A phenylalanine on one of the target's helices presents its aromatic ring amid a mix of charged and nonpolar side chains. The target is an HTH cro/C1-type domain-containing protein from Alphaproteobacteria, possibly just one domain of it, and the binder is a nanobody. All structures and judgments of binding here come from computed predictions of the interface, with no experiment behind them.

Target sequence: MNQMRHIRTAILCISQKAMAEIVGRDQATISRWESGELDPSRREMERIRCHAMARGKPWDDAWFFDPPPAMADRKVVAA

Starting nanobody: EVQLVESGGGLVQPGGSLRLSCAASGFTLDDYIIAWFRQAPGKEREGVSGILTGIGATYYADSVKGRFTISSDNAKNTVYLQMNSLRPEDTAVYYCARLDKGLLRARRAEAYDYWGKGTLVTVSS

Co-folded model of the target and the binder:
Amino acid sequence: MNQMRHIRTAILCISQKAMAEIVGRDQATISRWESGELDPSRREMERIRCHAMARGKPWDDAWFFDPPPAMADRKVVAA
Amino acid sequence: EVQLVESGGGLVQPGGSLRLSCAASGFTLDDYIIAWFRQAPGKEREGVSGILTGIGATYYADSVKGRFTISSDNAKNTVYLQMNSLRPEDTAVYYCARLDKGLLRARRAEAYDYWGKGTLVTVSS
């Protein structure tokens, strides 16, 4: 699991196909991002950010660079 | 040739401020991450903050969030680190570094291909 899979599944909650459409690539490219075989380009990162912000979602660019939370490291904090 | 030259370090009292500069030459900033790392005596080098200047995407170490601000001036090919509310534990040599590939590994020092020589920041009363 890496940052791109976390962003897609946990933050955006979208399919690989939907992510591919957002960035103008194919689903195989998204799969390669998530396996670590390929990194997204600067422009692709920008498209993801713009998509999230256009939907009014709180967005943090640091999510591209943070290691994804591990289940053992996640803490459920009562709101 | 690729060069990164840090400046702006010095001696400052706790609670004080400094602004570090990283002047880049031999490349344009757009497609790279420029990051600050620091190394205190006897400690491992740790990431402080970074910026992907082409889109202004930034990140910070938890220990500096709210106190440090990274920015760039692309016309000057320079990245800045504004350091406010400085503490003695911020004392270190601060290094500027460039990451070309592996943008997702930006917090890992071993991913960076070029490094400046560093500028010393001492926070002491």

Residues are numbered sequentially along each chain, without an antibody numbering scheme. At the start, the nanobody's CDR2 lies against the target's Arg42, Glu46, Arg49 and Asp61, while CDR3 reaches the target's Gln3, Met4, Asp39, Pro40, Met45 and Asp66. All three CDRs touch that phenylalanine, Phe65. Each round mutates the parent, meaning the best nanobody so far, and is compared with it.

Round 1. Ile55 in CDR2 rests against the target's Arg42, Glu46 and Arg49, and its backbone hydrogen-bonds to Arg49. What does p.Ile55Met do?

Result: The variant comes out ahead in the prediction and becomes the parent. Met55 keeps those contacts and adds the target's Met45. Its unbranched, flexible chain probably reaches further between the nonpolar stems of the charged residues.

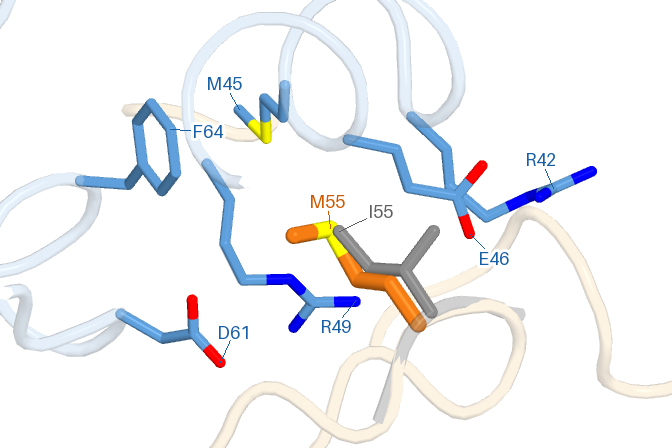
The p.Ile55Met site with target Arg42, Met45, Glu46 and Arg49, showing the old side chain in gray, the new in orange and target residues in blue. Throughout, dashed lines are the polar contacts of just the one model drawn; a bond that most other predictions lack is treated as absent in the text.

Round 2. Asp30 in CDR1 has a backbone hydrogen bond to the target's Arg42. How does p.Asp30Thr fare?

Result: It scores about level with the parent and is not kept. Thr30 only grazes Arg42, which suggests that neither the bond nor the negative charge matters much.

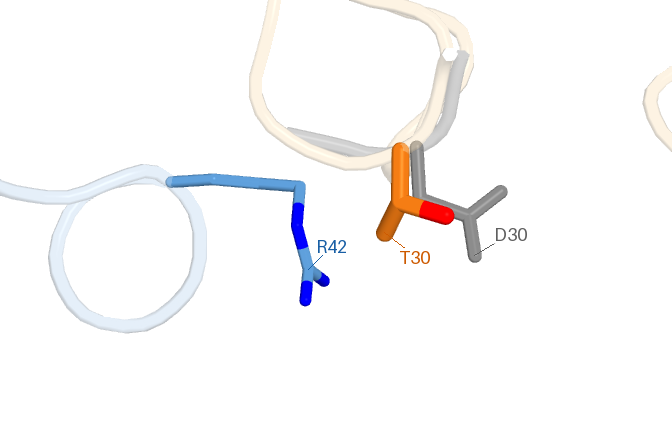
Position 30 with p.Asp30Thr, beside target Arg42.

Round 3. Ala57 in CDR2 sits against the target's Asp61 and Phe65. What follows from p.Ala57Trp?

Result: The variant falls far behind in the prediction. Trp57 retains both neighbors and also reaches the target's Met45 and Phe64. The added contacts do not explain the loss, but the bulky ring may crowd a spot that alanine already fits.

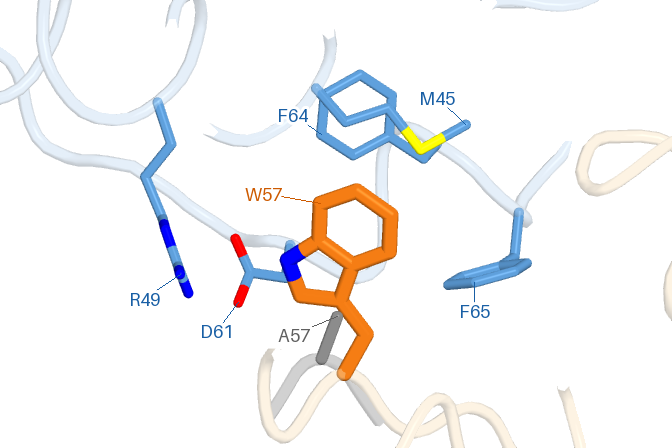
The p.Ala57Trp site with target Met45, Asp61, Phe64 and Phe65.

Round 4. Thr58 in CDR2 just brushes the target's Ala62. What is the effect of p.Thr58Ala?

Result: The two designs score much the same, so the parent stays. Ala58 is equally peripheral. A backbone hydrogen bond to the target's Asp39 is lost at nanobody Leu104 and gained at Gly102, with no evident net cost.

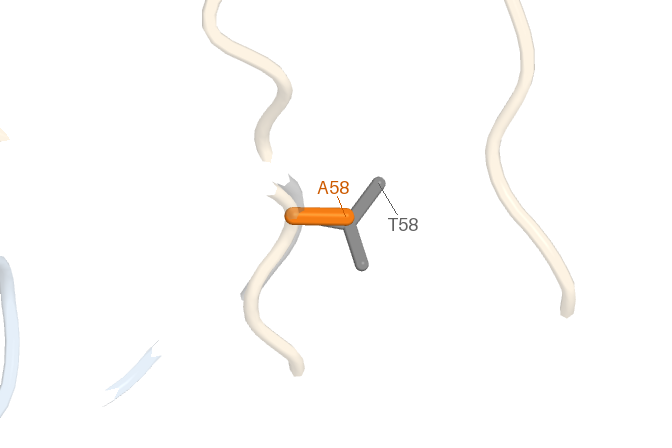
The p.Thr58Ala site, with no target residue near enough to draw.

Round 5. Met55 lies along the target's Arg42, Met45, Glu46 and Arg49. How does p.Met55Phe compare?

Result: It scores below the parent. Phe55 extends to the target's Asp61 and Phe64, but the backbone hydrogen bond to Arg49 disappears, and nanobody Leu52 loses its contact with Arg42. A rigid ring probably fits this space less easily than a flexible chain.

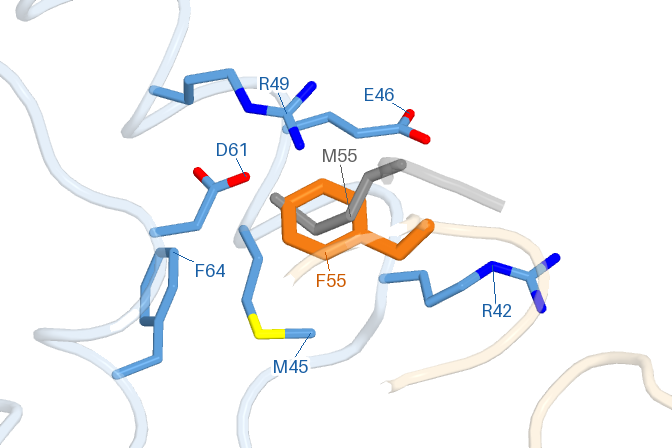
The p.Met55Phe site with target Arg42, Met45, Arg49, Asp61 and Phe64.

Round 6. The same Met55 has the target's Arg42 and Arg49 beside it, along with Met45 and Glu46. What happens with p.Met55Glu?

Result: The prediction puts it far behind. The nanobody shifts, leaving Glu55 in only faint contact with Arg42 and without a salt bridge. A carboxylate is costly to bury and may be repelled by the target's Glu46, so the nearby arginines seem to offer mainly a surface for nonpolar contact.

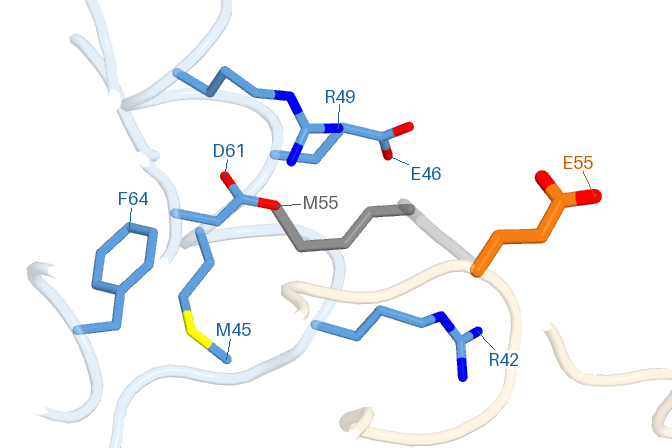
Position 55 with p.Met55Glu, near target Arg42, Met45, Glu46 and Arg49.

Round 7. Ile33 in CDR1 leans on the target's Phe65. Where does p.Ile33Gln leave the design?

Result: The design comes out behind in the prediction. Gln33 hardly meets the ring, and a polar amide is likely a poorer partner for it than isoleucine's hydrocarbon.

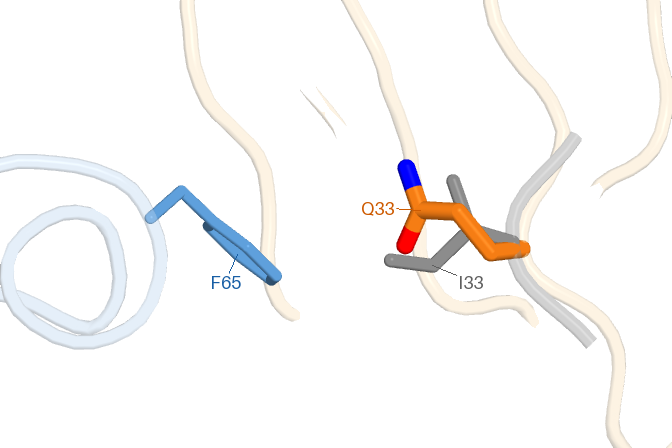
The p.Ile33Gln site beside target Phe65.

Round 8. Tyr59 in CDR2 also lies against the target's Phe65. What does p.Tyr59Arg bring?

Result: It scores far below the parent, and the prediction finds no reliable placement for the nanobody. There are thus no new contacts to interpret, though losing an aromatic partner for Phe65 is a plausible cause.

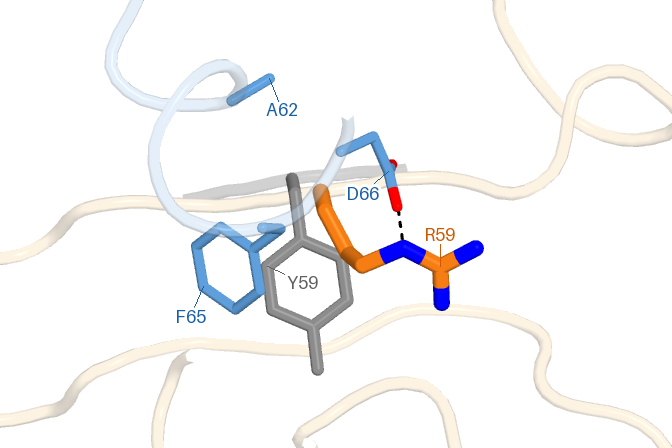
The p.Tyr59Arg site with target Ala62, Phe65 and Asp66.

Round 9. Met55 still spans the target's Arg42, Met45, Glu46 and Arg49. How does p.Met55Leu perform?

Result: This variant scores below the parent. Leu55 keeps the backbone hydrogen bond and most of the packing, but here lets go of Arg42. Since both leucine and isoleucine trail methionine, a shorter, branched chain probably follows this surface less well.

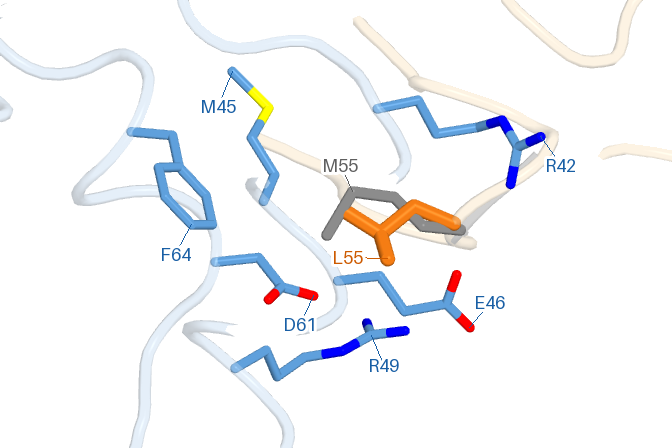
The p.Met55Leu site with target Arg42, Met45, Glu46 and Arg49.

Round 10. Leu103 in CDR3 contacts the target's Ser41 and Met45, and its backbone hydrogen-bonds to Asp39. What comes of p.Leu103Ala?

Result: The variant scores above the parent and replaces it. Ala103 gives up the Ser41 contact and the hydrogen bond, and nestles against Met45 and Phe65. Elsewhere, nanobody Tyr59, Leu104 and Ala106 gain contacts with the target's Ala62, Gln3 and Phe65, respectively. A smaller side chain may let the loop settle more snugly.

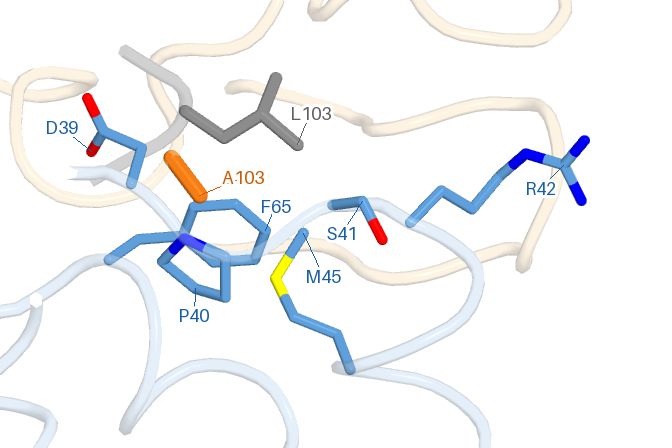
The p.Leu103Ala site with target Asp39, Ser41, Met45 and Phe65.

Round 11. Ala103 now touches the target's Met45 and Phe65. What does p.Ala103Gly change?

Result: It comes out behind in the prediction. Gly103 only skims the target's Gln3, Phe64 and Phe65, and nanobody Leu104 loses its backbone hydrogen bond to Asp39. Alanine's methyl group probably fills a small space, and glycine may also loosen the loop.

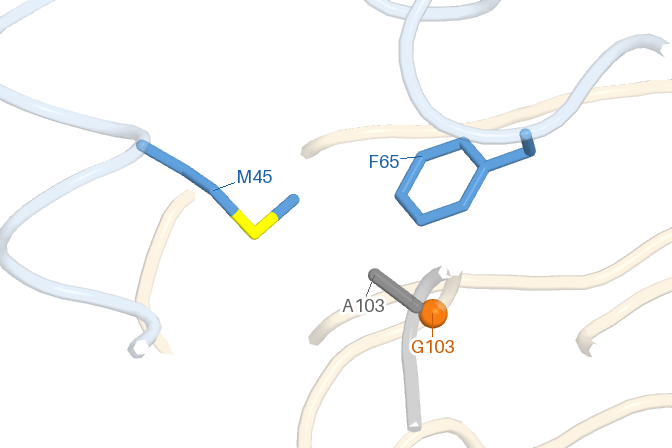
The p.Ala103Gly site with target Met45 and Phe65.

Round 12. In CDR3, Lys101 grazes the target's Asp39, while Arg107 forms a salt bridge with its Asp66. How does p.Lys101Arg + p.Arg107His fare?

Result: The pair comes out ahead in the prediction, and both mutations enter the parent. Arg101 rests on the target's Ser41, and His107 lies against Asp66 and hydrogen-bonds to it. Either change could be responsible, since neither is tested alone.

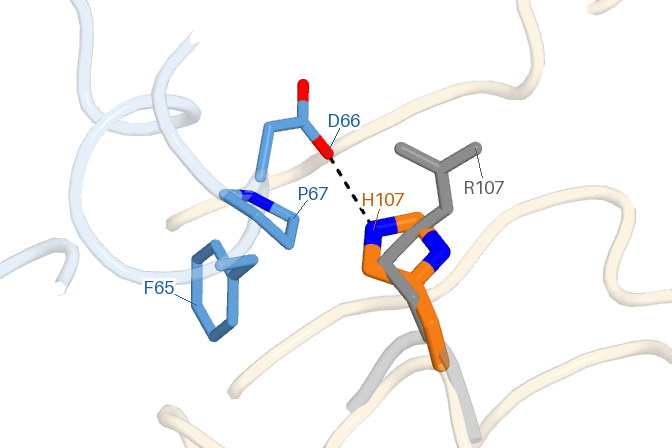
The p.Arg107His site with target Phe65, Asp66 and Pro67.

Round 13. Ala103 remains against the target's Met45 and Phe65. What does p.Ala103Leu do in this parent?

Result: It scores far below. Leu103 touches Met45 and regains its backbone hydrogen bond to Asp39, but misses Phe65, while nanobody Leu104 loses both its bond and its packing with Asp39. Taken with round 11, this suggests a space that suits a methyl group and little more.

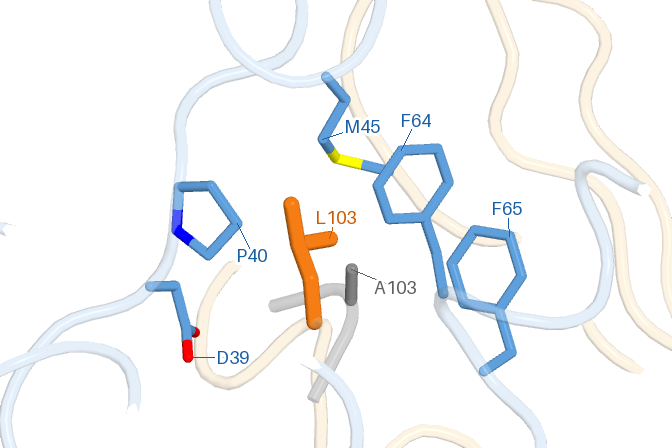
The p.Ala103Leu site with target Asp39, Pro40, Met45 and Phe65.

Round 14. Asp30 now only brushes the target's Arg42, and Thr58 is in light contact with its Asp61, Ala62 and Phe65. What is the effect of p.Asp30Gln + p.Thr58Val?

Result: The prediction shows a near tie, and the parent is retained. Gln30 and Val58 stay at the fringe of the interface, consistent with the tolerance seen in rounds 2 and 4.

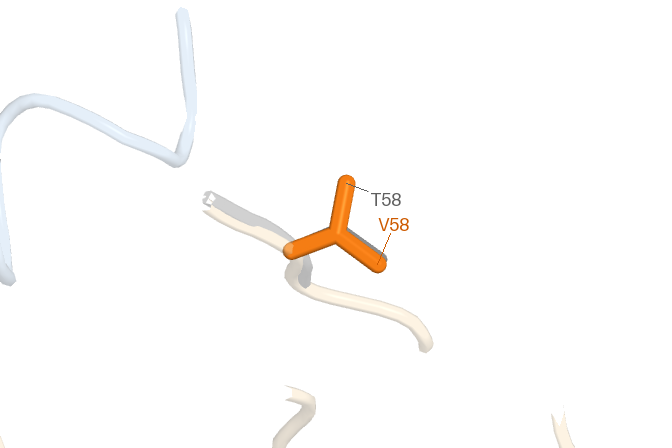
The p.Thr58Val site, with no target residue close enough to show.

Round 15. Met55 holds its place along the target's Arg42, Met45, Glu46 and Arg49. How does p.Met55Phe fare alongside the altered CDR3?

Result: The variant lands far behind in the prediction. Phe55 again reaches the target's Asp61 and Phe64, and this time keeps the backbone hydrogen bond to Arg49, so losing that bond cannot be the general explanation. In both rounds nanobody Leu52 parts from Arg42, which hints that the ring disturbs neighboring packing.

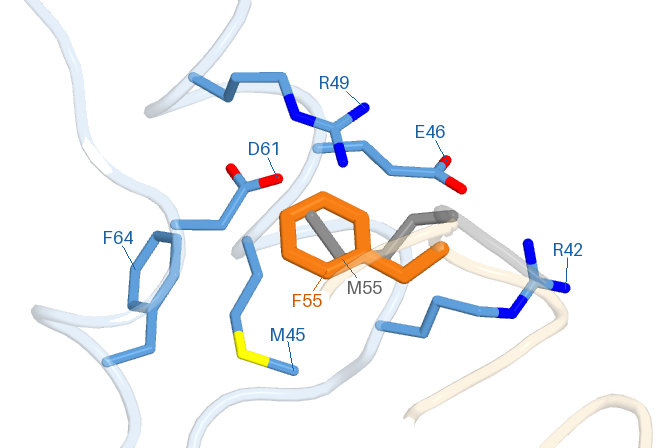
Position 55 with p.Met55Phe, among target Arg42, Met45, Arg49, Asp61 and Phe64.

Round 16. Met55 covers the target's Arg42, Met45, Glu46 and Arg49, and His107 hydrogen-bonds to its Asp66. What follows from p.Met55Leu + p.His107Arg?

Result: Together they score below the parent. Leu55 keeps all of methionine's partners, including Arg42, and Arg107 restores the salt bridge, so the contacts do not explain the drop. Leucine alone comes out behind in round 9, which leaves the contribution of position 107 unresolved.

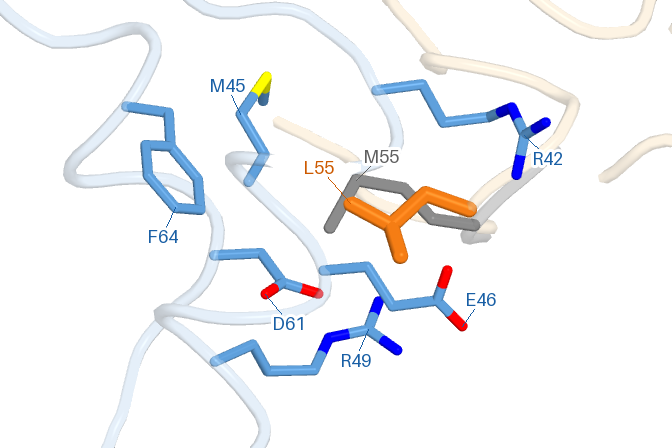
Position 55 with p.Met55Leu, among target Arg42, Met45, Glu46 and Arg49.

Round 17. In CDR3, Arg105 makes a salt bridge with the target's Asp39, and Ala106 touches its Phe65. What happens with p.Arg105Ser + p.Ala106Asp?

Result: The pair scores far below the parent, with no trustworthy model of the complex. Serine cannot form the salt bridge, and aspartate would bring a negative charge near the target's Phe65 and Asp66. Either or both could account for the loss.

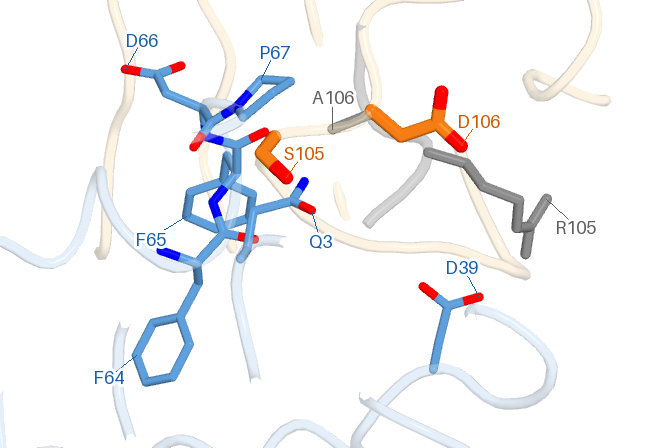
The p.Arg105Ser + p.Ala106Asp variant laid onto the parent's pose, with target Asp39, Phe65 and Asp66.

Round 18. Tyr59 lies across the target's Ala62 and Phe65. How does p.Tyr59Gly compare?

Result: It comes out far behind, and the prediction cannot settle on a binding position. Glycine and arginine differ greatly yet give the same outcome here, which points to the tyrosine side chain as the likely missing piece.

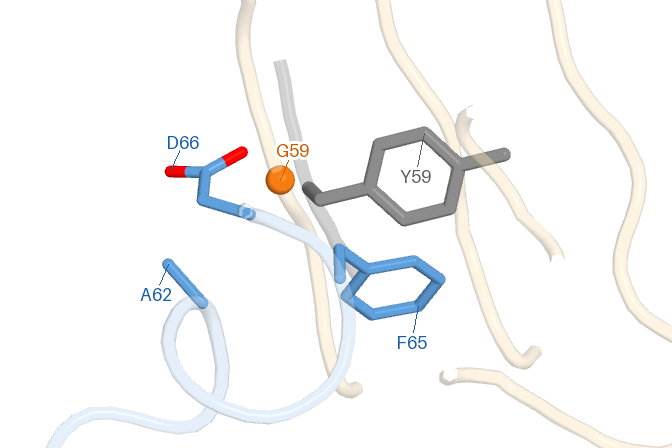
The p.Tyr59Gly site with target Ala62, Phe65 and Asp66.

Round 19. Arg105 pairs with the target's Asp39. What does p.Arg105Lys do?

Result: It scores about even with the parent and is not adopted. Lys105 preserves the salt bridge, suggesting that either positive side chain serves here.

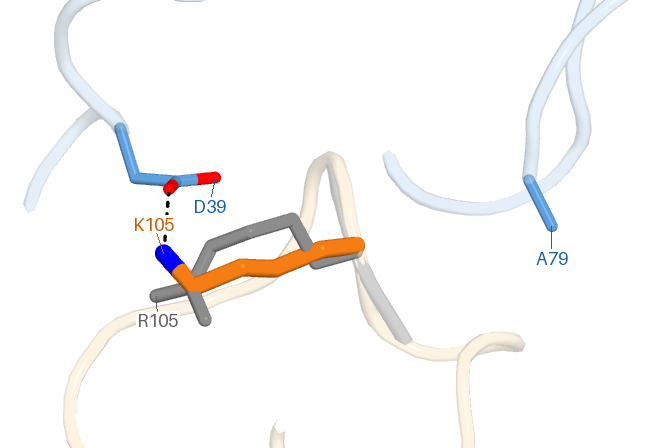
The p.Arg105Lys site with target Asp39 and Ala79.

The best design overall is the parent from round 12, carrying p.Ile55Met + p.Lys101Arg + p.Leu103Ala + p.Arg107His. It comes out far ahead of the starting nanobody in the prediction, and its interface is modelled with confidence.

Final nanobody: EVQLVESGGGLVQPGGSLRLSCAASGFTLDDYIIAWFRQAPGKEREGVSGILTGMGATYYADSVKGRFTISSDNAKNTVYLQMNSLRPEDTAVYYCARLDRGALRAHRAEAYDYWGKGTLVTVSS

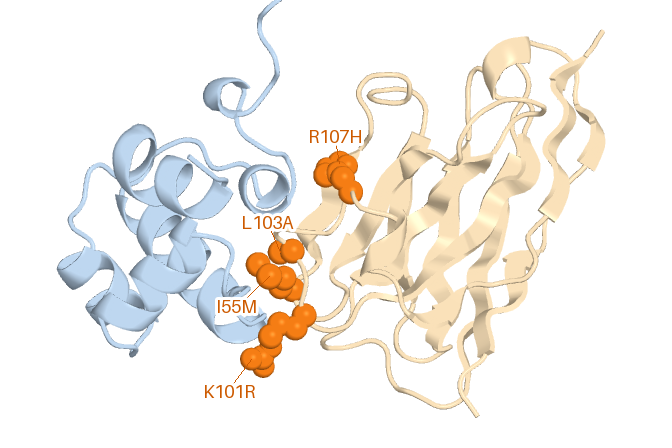
The final complex, with the target in pale blue, the nanobody in pale orange and the side chains that differ from the start as orange spheres.

The predictions favor a close, largely nonpolar fit around the target's Phe65. On the nanobody, that means aromatic Tyr59, aliphatic Ile33, and small alanines at 57 and 103, with Ala106 also touching the ring. Along the target's Arg42, Met45, Glu46 and Arg49, they favor flexible methionine at 55 over branched, aromatic or acidic alternatives.

At the polar edges, the favored design offers the target's Asp39 a positive charge from position 105, where arginine or lysine will do, and a backbone hydrogen bond from Leu104. Arg101 and His107, facing the target's Ser41 and Asp66, are supported only as a pair. Nanobody Asp31, Leu52 and Leu104 also contact the target but remain untested, while positions 30 and 58 tolerate the changes tried.

The predictions argue against replacing Tyr59, putting a polar residue at 33, adding bulk at 57 or 103, trimming 103 to glycine, or combining the loss of the charge at 105 with an acid at 106. On this target, a side chain that fits its space tends to score above a larger one that touches more residues.